# Substitutions in an antibody Fv against ParE

The target is plasmid stabilization system protein ParE from an unclassified Imperialibacter.

Target sequence: MGDTRTVVWSMESSKRIEEIKDFIRLKWTEKEVGMFLLDLRKFESIVKKFPYAYPSSPSVPEIRRAVISKHNSVVYQIDDNTVRVLTVFDNLKDNE

Starting Fv, with heavy (HC) and light (LC) chains each numbered sequentially: VH: EVQLVESGGGLVKPGGSLKLSCTASGFTFSKKYMSWVRQTPEKRLEWVAFISPDGSEIYYPDTVKGRFTISRDNAENTLYLQMSSLKSEDTAIYYCARSKGGAGDYWGLGTTLTVSS VL: DIQMTQSPSSLSASLGGRVTITCKASQDVYAILAWYQHKPGKGPRLLIHYADELEPGIPSRFSGSGSGRDYSFSISNLEPEDVATYYCLQFHDPPSFGAGTKLELK

Predicted structure:
């Protein structure tokens, strides 16, 4: 197997995940929370093997943005042996 | 020990050109993203350019796009900034910086560009 | 583009004291924010990365906190070497710096 990197979830990203879960619970059900968490796990499995699979930020090349569903994106940075997840956000909020 | 040494600053008339250099040592230059950042006379800091390790990804703010070109020579551990169509608002101290996730973690002492008639 | 509003623009404090500097972003920057110390004739020095992570070799009397749009930077137990200008940087989108805070000792 090629080089797989450790994925590290920052404190900020963990905080944002909990906020998104709480928002989903207000409007929908635990099924939709489960779907969101599955999207995160799919993202994690991809970037472990293919850290450059998602495009860089248009202004800051070391920061990459993965659109993981029509509702959510993940921002991460690549280090030597790790992928550091910096945040998770709702795509519609980014447009404000 | 990480060192970044800028050179090539000077006095240039508006519309002129100048090329800055930055020599790096104390780290594997070819594996690092690099940037140029400038400090204006008003003490404002402004990013000027980013370049990826192999030179394939390059980014500029609109204020310098089309006028400035960042490049690197990994064999010589040297970063460059070619500036043309210089304006008085380009007057600044220009810093070479090693990028850590988009934030400079080591900076040189800077080289001064003055654009004046 | 993201505007960073840094306050105060200058401050004066006593040795051994504590100061706090703030940066407010025009939009969420997701803790993708750094704090710098800048002294004349030198390059800026990175103190804090990702809003609250102290860089290697930086004394623990420097600290950062915040989330969303609101970030704070503090220096406790002020020493003479802390006389400098301090800047925040958001690097989530096109990078932008705060206007700086000049710290002087009384």
């Amino acid at each position: 197997m090629g080089d797989t990197r450790t994925v590290v979830w920052s404190m900020e990203s963990s905080k944002r995940i909990e906020e998104i879960k709480d928002f989903i619970r207000l409007k929908w059900t635990e099924k939709e929370v489960g779907m969101f968490l599955l999207d995160l796990r799919k993202f994690e499995s991809i970037v472990k093997k293919f850290p450059y699979a998602y495009p860089s930020s248009p202004s800051v090349p070391e920061i990459r943005r993965a659109v993981i569903s029509k509702h959510n994106s993940v921002v991460y940075q690549i280090d030597d042996n790790t992928v550091r997840v910096l945040t998770v956000f709702d795509n519609l909020k980014d447009n404000e | 020990e990480v060192q970044l040494v800028e050179s090539g600053g000077g006095l240039v008339k508006p519309g002129g050109s100048l090329k800055l250099s930055c020599t790096a040592s104390g780290f594997t230059f070819s594996k690092k993203y690099m940037s140029w950042v400038r400090q204006t006379p008003e003490k404002r800091l402004e990013w000027v350019a980013f370049i990826s390790p192999d030179g394939s990804e390059i980014y500029y703010p609109d204020t310098v796009k089309g006028r400035f070109t960042i490049s690197r020579d990994n064999a010589e551990n040297t970063l460059y900034l070619q500036m043309s169509s210089l304006k008085s608002e380009d007057t600044a101290i220009y810093y070479c910086a090693r990028s850590k996730g988009g934030a400079g973690d080591y900076w040189g002492l800077g080289t001064t560009l003055t654009v004046s008639s | 583009d993201i505007q960073m509003t840094q306050s105060p623009s200058s401050l004066s404090a006593s040795l051994g004291g504590r100061v706090t500097i703030t940066c407010k972003a025009s939009q969420d920057v997701y803790a993708i924010l750094a704090w710098y110390q800048h002294k004349p004739g030198k390059g800026p020095r990175l103190l804090i990365h990702y809003a609250d992570e102290l860089e290697p070799g930086i004394p623990s009397r420097f600290s950062g906190s915040g989330s969303g749009r609101d970030y704070s930077f503090s220096i406790s137990n002020l020493e003479p070497e802390d006389v400098a200008t301090y800047y925040c940087l958001q690097f989530h989108d096109p990078p932008s710096f705060g206007a700086g805070t000049k710290l002087e000792l009384k």

Every structure and outcome described here is a computational prediction rather than a measurement.

## Step 1: HC Gly102

The first substitution changes HC glycine 102 to tyrosine in CDR-H3, where the glycine backbone hydrogen-bonds to target Glu62. The modelled interface deteriorates sharply, and the starting design remains the parent. The variant has no reliable predicted placement on the target, possibly because an aromatic ring cannot fit where the loop approaches Glu62.

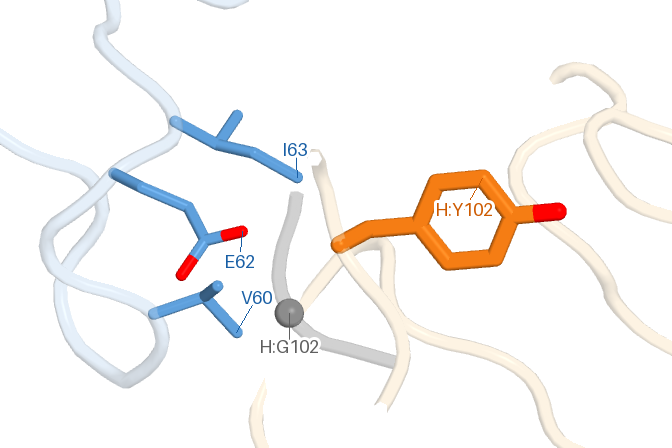
HC glycine 102 to tyrosine near target Val60, Glu62 and Ile63, with the old side chain gray, the new one orange and target residues blue. Only one of the repeated predictions is pictured each time, with dashes for its possible hydrogen bonds; some don't hold up in repeat predictions, and the text doesn't count them.

## Step 2: HC Phe50

In CDR-H2, phenylalanine 50 rests against target Val60 and Pro61. Changing HC phenylalanine 50 to valine is predicted to be helpful, and this variant becomes the parent.

Valine touches only Pro61. HC Glu57 gains contact with that proline and replaces HC Tyr59 as the hydrogen-bond partner of target Ser56. HC Tyr59 also leaves target Pro58, while LC His92 gains a hydrogen bond to target Arg65. The smaller side chain may let this target loop settle more comfortably.

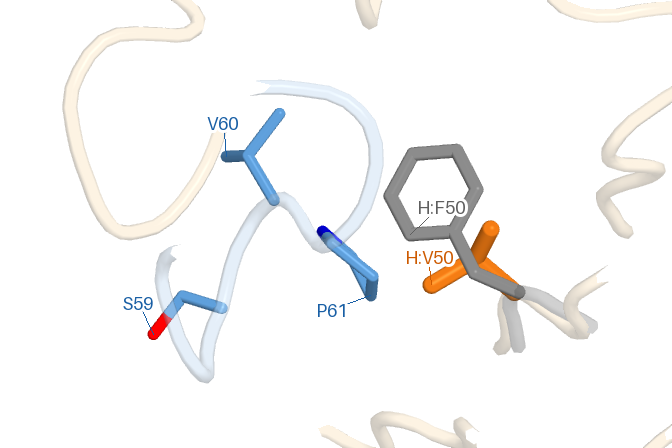
HC phenylalanine 50 to valine beside target Ser59, Val60 and Pro61.

## Step 3: LC Ala31

This step takes LC alanine 31 to asparagine at a CDR-L1 site touching the target's helical Glu12. The substitution is predicted to be harmless but brings no gain, so the parent stays. Asparagine makes the same contact, and its amide apparently finds no new partner.

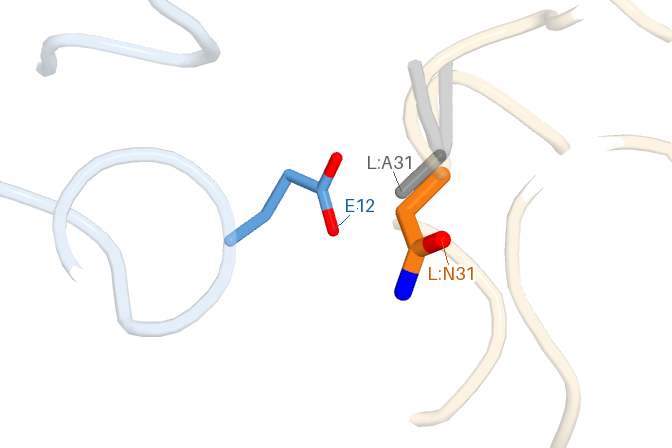
LC alanine 31 to asparagine beside target Glu12.

## Step 4: HC Gly101 and LC Asp93

Two substitutions come together: HC glycine 101 to proline and LC aspartate 93 to leucine. The glycine backbone hydrogen-bonds to target Glu62, and the aspartate, in CDR-L3, to target Ser59. The modelled interface holds about level, and neither is kept.

Proline, which lacks a backbone NH, loses the bond and instead lies against target Glu62, Ile63 and Gln77. Leucine contacts target Ser59 and Pro61, with a backbone-to-backbone bond to the serine. The Fv shifts, and HC Val50 and Glu57 lose Pro61. Gains and losses may cancel, but the individual effects cannot be separated.

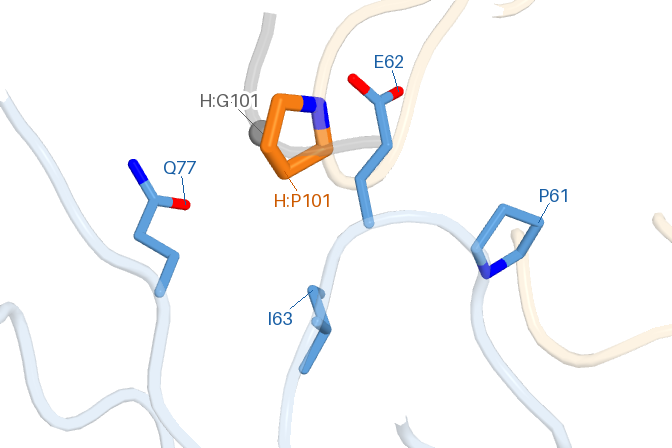
HC glycine 101 to proline among target Pro61, Glu62, Ile63 and Gln77.

## Step 5: LC Tyr50

Here the substitution is LC tyrosine 50 to threonine. This CDR-L2 tyrosine hydrogen-bonds to target Gln77 and lies across Gln77, Arg84 and Leu86, all on strands. The modelled interface deteriorates, and the parent is retained. Threonine only grazes Gln77 and Leu86. Although it has a hydroxyl, it is probably too short to replace either the bond or the ring's broad contact.

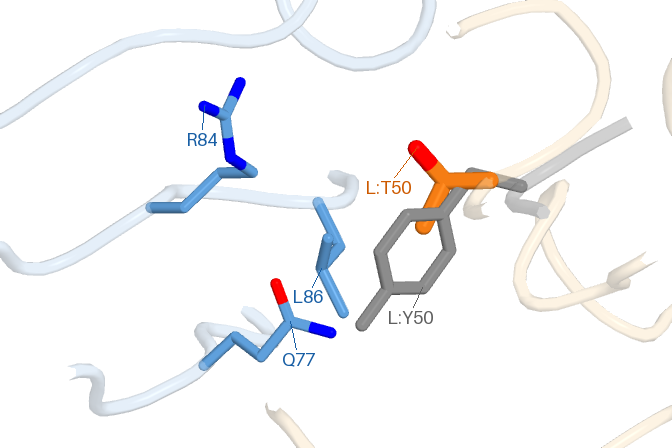
LC tyrosine 50 to threonine facing target Gln77, Arg84 and Leu86.

## Step 6: HC Gly101 and Gly102

Both CDR-H3 glycines bond to target Glu62 through their backbones. Changing HC glycine 101 to tyrosine and HC glycine 102 to isoleucine is predicted to be very harmful, and the pair is dropped. Both bonds vanish, and the new residues make only glancing contact. Their bulk likely holds the loop away from the glutamate, though neither can be blamed alone.

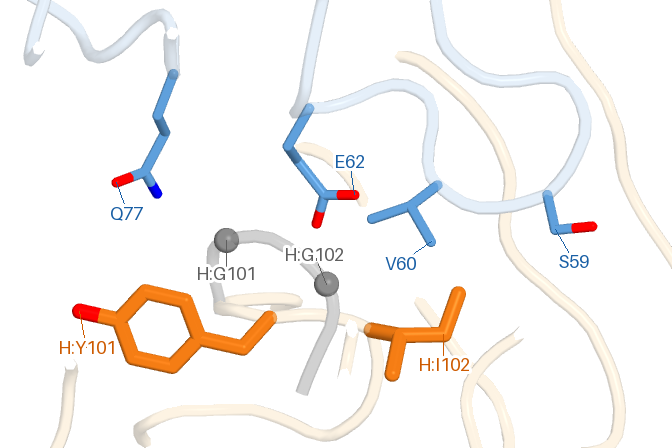
HC glycine 101 to tyrosine and glycine 102 to isoleucine near target Ser59, Val60, Glu62 and Gln77.

## Step 7: HC Ser99

This step changes HC serine 99 to threonine at another CDR-H3 residue hydrogen-bonded to target Glu62. The modelled interface is essentially unchanged, so the parent keeps serine. Threonine preserves the bond, and its extra methyl group seems to be tolerated.

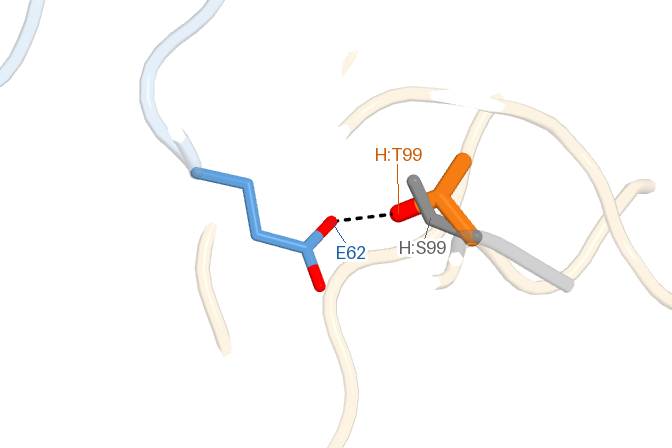
HC serine 99 to threonine beside target Glu62.

## Step 8: LC Tyr50

The next substitution is LC tyrosine 50 to aspartate, again replacing the ring that spans target Gln77, Arg84 and Leu86. The modelled interface deteriorates markedly, and tyrosine stays.

Aspartate forms a salt bridge with Arg84 but gives up Gln77 and Leu86. LC Asp28 and Tyr30 also lose target Arg16, while HC Lys32 picks up target Asp79 and Asp80. Together with the threonine result, this suggests that reach and aromatic surface matter more here than complementary charge.

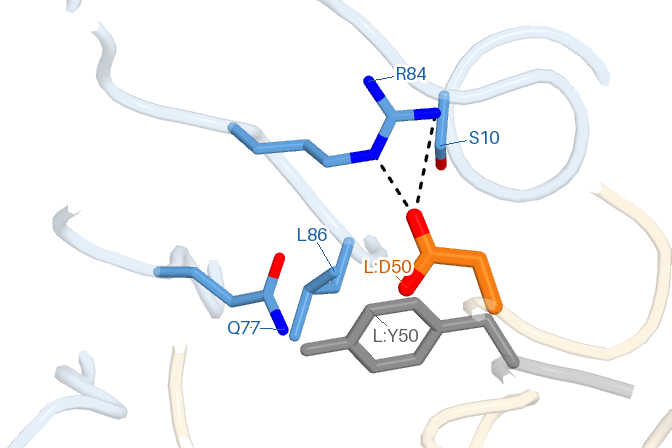
LC tyrosine 50 to aspartate near target Gln77, Arg84 and Leu86.

## Step 9: LC Pro95

Proline 95 of CDR-L3 sits against target Val60. Changing LC proline 95 to valine is predicted to be harmful and is not carried forward. Valine only brushes target Ser59 and Val60, and the bond from LC His92 to target Arg65 disappears. Since both side chains are nonpolar, the proline's restraint on loop shape is probably what is missed.

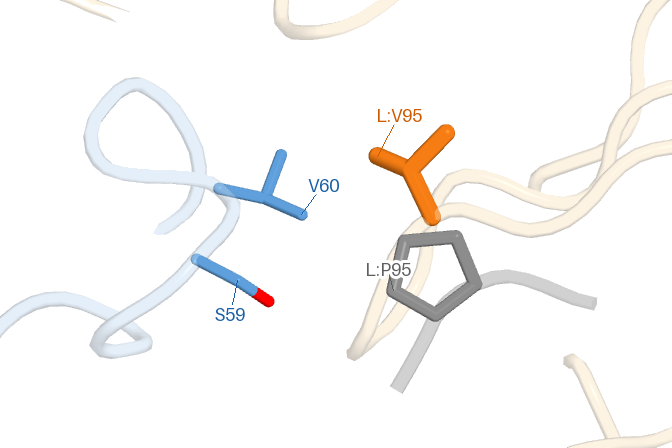
LC proline 95 to valine near target Ser59 and Val60.

## Step 10: HC Ser99

This step takes HC serine 99 to glycine, removing the side chain at a site hydrogen-bonded to target Glu62. The modelled interface improves, and the variant becomes the parent.

Glycine scarcely reaches Glu62, but HC Tyr33 gains a hydrogen bond to the backbone of target Pro61. Serine and threonine both bond to Glu62 yet fare less well, so extra room or flexibility may be worth more than that bond.

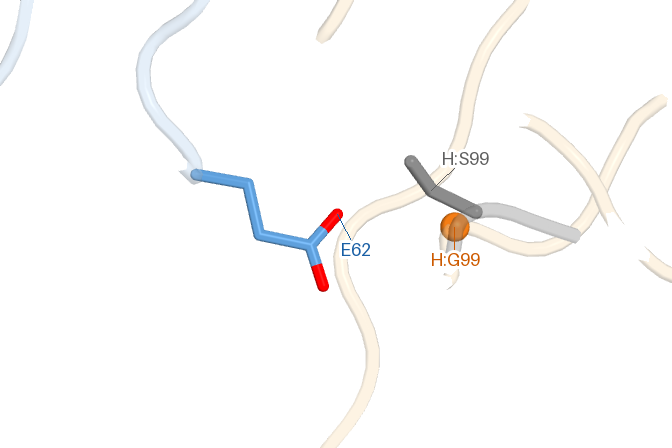
HC serine 99 to glycine beside target Glu62.

## Step 11: HC Lys32

In the parent, CDR-H1 lysine 32 has no consistent contact with the target. Changing HC lysine 32 to arginine is predicted to be neutral, and lysine is retained. Arginine likewise finds no lasting partner, which probably explains the lack of effect.

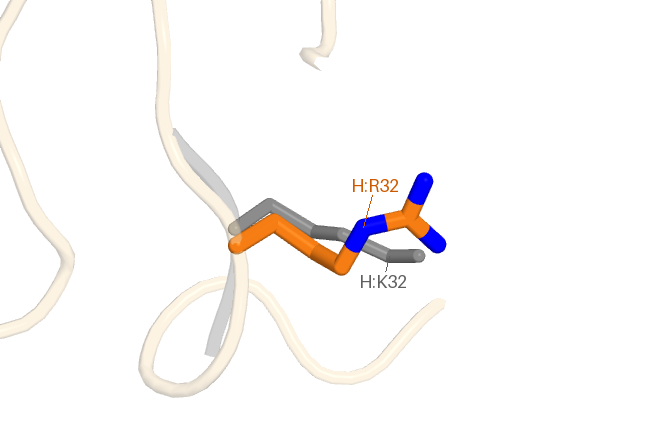
HC lysine 32 to arginine, with no target residue close enough to be drawn.

## Step 12: LC His92 and Pro94

CDR-L3 receives two substitutions, LC histidine 92 to phenylalanine and LC proline 94 to arginine. The histidine has a backbone hydrogen bond to target Arg65, and the proline touches target Ser59. The pair is predicted to be helpful, and both enter the parent.

Phenylalanine lies against target Arg65 and Phe89, whose flat groups suit an aromatic neighbor. Arginine keeps the Ser59 contact and adds a backbone hydrogen bond to it, perhaps through the NH that proline lacks. Either or both could account for the gain.

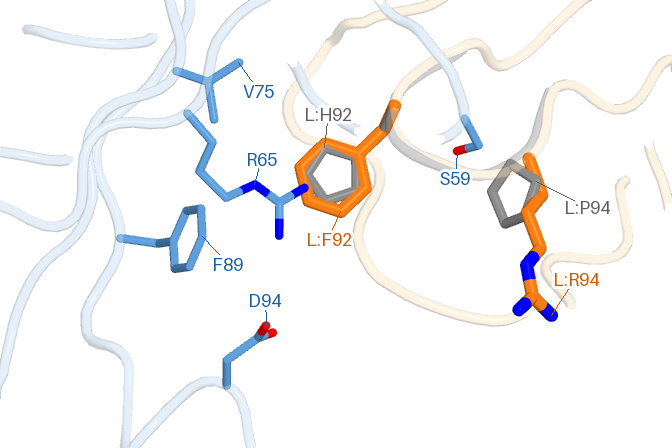
LC histidine 92 to phenylalanine and proline 94 to arginine near target Ser59, Arg65 and Phe89.

## Step 13: HC Gly102

The substitution of HC glycine 102 to valine revisits a backbone bond to target Glu62. The modelled interface deteriorates greatly, and the parent stands. Valine keeps that bond, but HC Gly101 loses its own, and LC Arg94 parts from target Ser59. The branched side chain appears to disturb the fit beyond its own position.

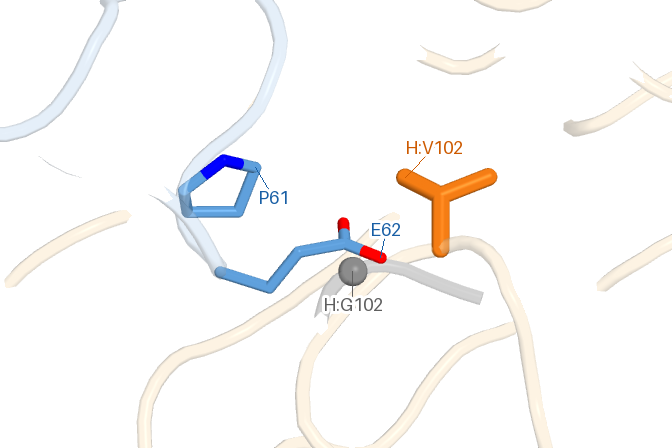
HC glycine 102 to valine near target Pro61 and Glu62, with the old binder laid onto the new pose.

## Step 14: HC Gly102

At the same Glu62-binding site, this step changes HC glycine 102 to serine. It is predicted to be strongly harmful and is discarded. Serine loses the backbone bond and only skims target Val60, Glu62 and Ile63, while LC Phe92 loses target Phe89. Even a small side chain is costly, suggesting either very little space or a backbone conformation that favors glycine.

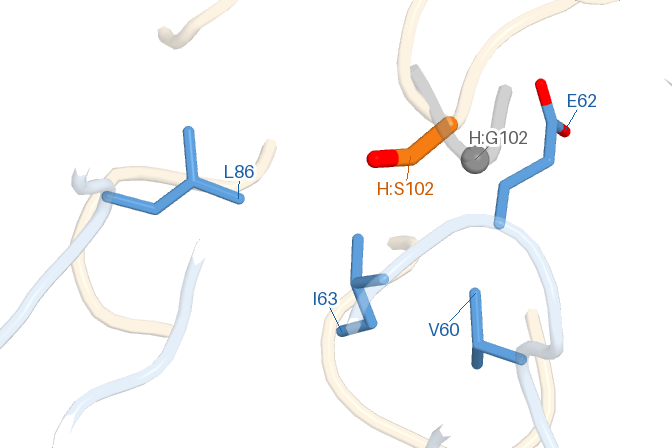
HC glycine 102 to serine near target Val60, Glu62 and Ile63.

## Step 15: HC Val50 and LC Arg94

This step combines HC valine 50 to threonine with LC arginine 94 to serine. The valine touches target Pro61, and the arginine rests on target Ser59 and bonds to it through the backbone. The modelled interface deteriorates, so neither is kept.

Threonine still touches Pro61, although HC Glu57 no longer does. Serine retains the backbone bond but loses the packing against Ser59. Added polarity beside the proline, the shorter LC side chain, or both may be responsible.

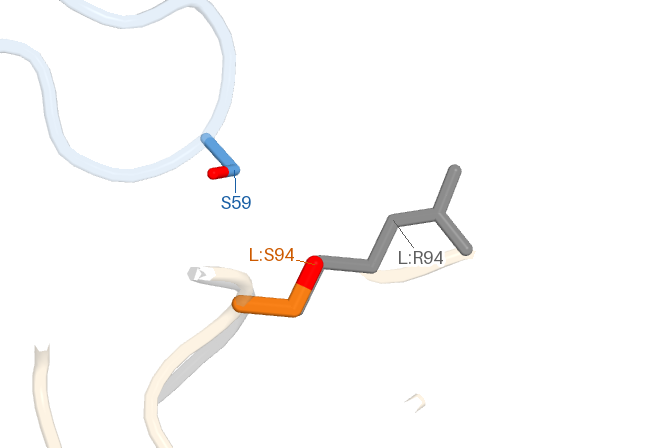
LC arginine 94 to serine beside target Ser59.

## What the predictions favor against ParE

The best design is the parent from step 12, carrying HC Val50, HC Gly99, LC Phe92 and LC Arg94. Its interface is confidently modelled and predicted to be far better than the starting one.

Final sequence: VH: EVQLVESGGGLVKPGGSLKLSCTASGFTFSKKYMSWVRQTPEKRLEWVAVISPDGSEIYYPDTVKGRFTISRDNAENTLYLQMSSLKSEDTAIYYCARGKGGAGDYWGLGTTLTVSS VL: DIQMTQSPSSLSASLGGRVTITCKASQDVYAILAWYQHKPGKGPRLLIHYADELEPGIPSRFSGSGSGRDYSFSISNLEPEDVATYYCLQFFDRPSFGAGTKLELK

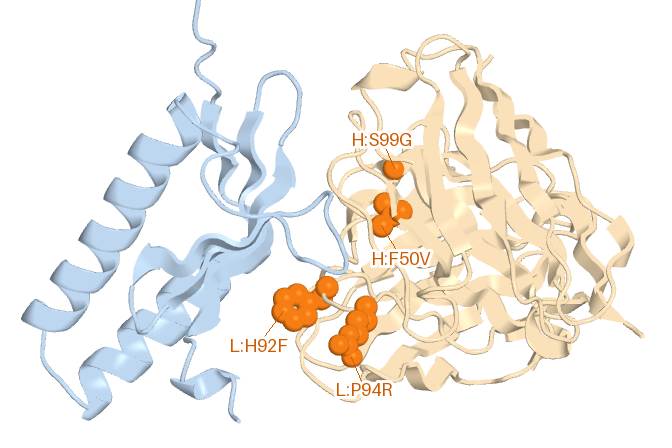
The final complex, with the target pale blue, the binder pale orange and side chains that differ from the start as orange spheres.

Around the target loop from Ser56 to Ile63, the predictions favor close backbone approach and compact side chains. Target Glu62 is held by the backbones of HC Gly101 and Gly102. Every replacement tried at 102 is very harmful in the models, whereas 101 tolerates proline in one paired substitution. Glycine is preferred at HC 99, and valine over phenylalanine at HC 50 beside target Pro61. Proline suits LC 95 against target Val60.

On the target's strands, the predictions favor aromatic rings. LC Tyr50 covers Arg84 and Leu86 while bonding to Gln77. LC Phe92 meets Arg65 and Phe89, although its benefit is seen only together with LC Arg94.

Other contacts persist but are untested by substitution. These include the packing of HC Tyr33, HC Tyr59 and LC Tyr30, and salt bridges from HC Glu57, LC Asp28 and LC Glu53 to target Arg64, Arg16 and Arg84, respectively.

The predictions argue against adding a side chain at HC 102, replacing LC Pro95 with valine, or trading LC Tyr50 for a short polar residue, even one that gains a salt bridge.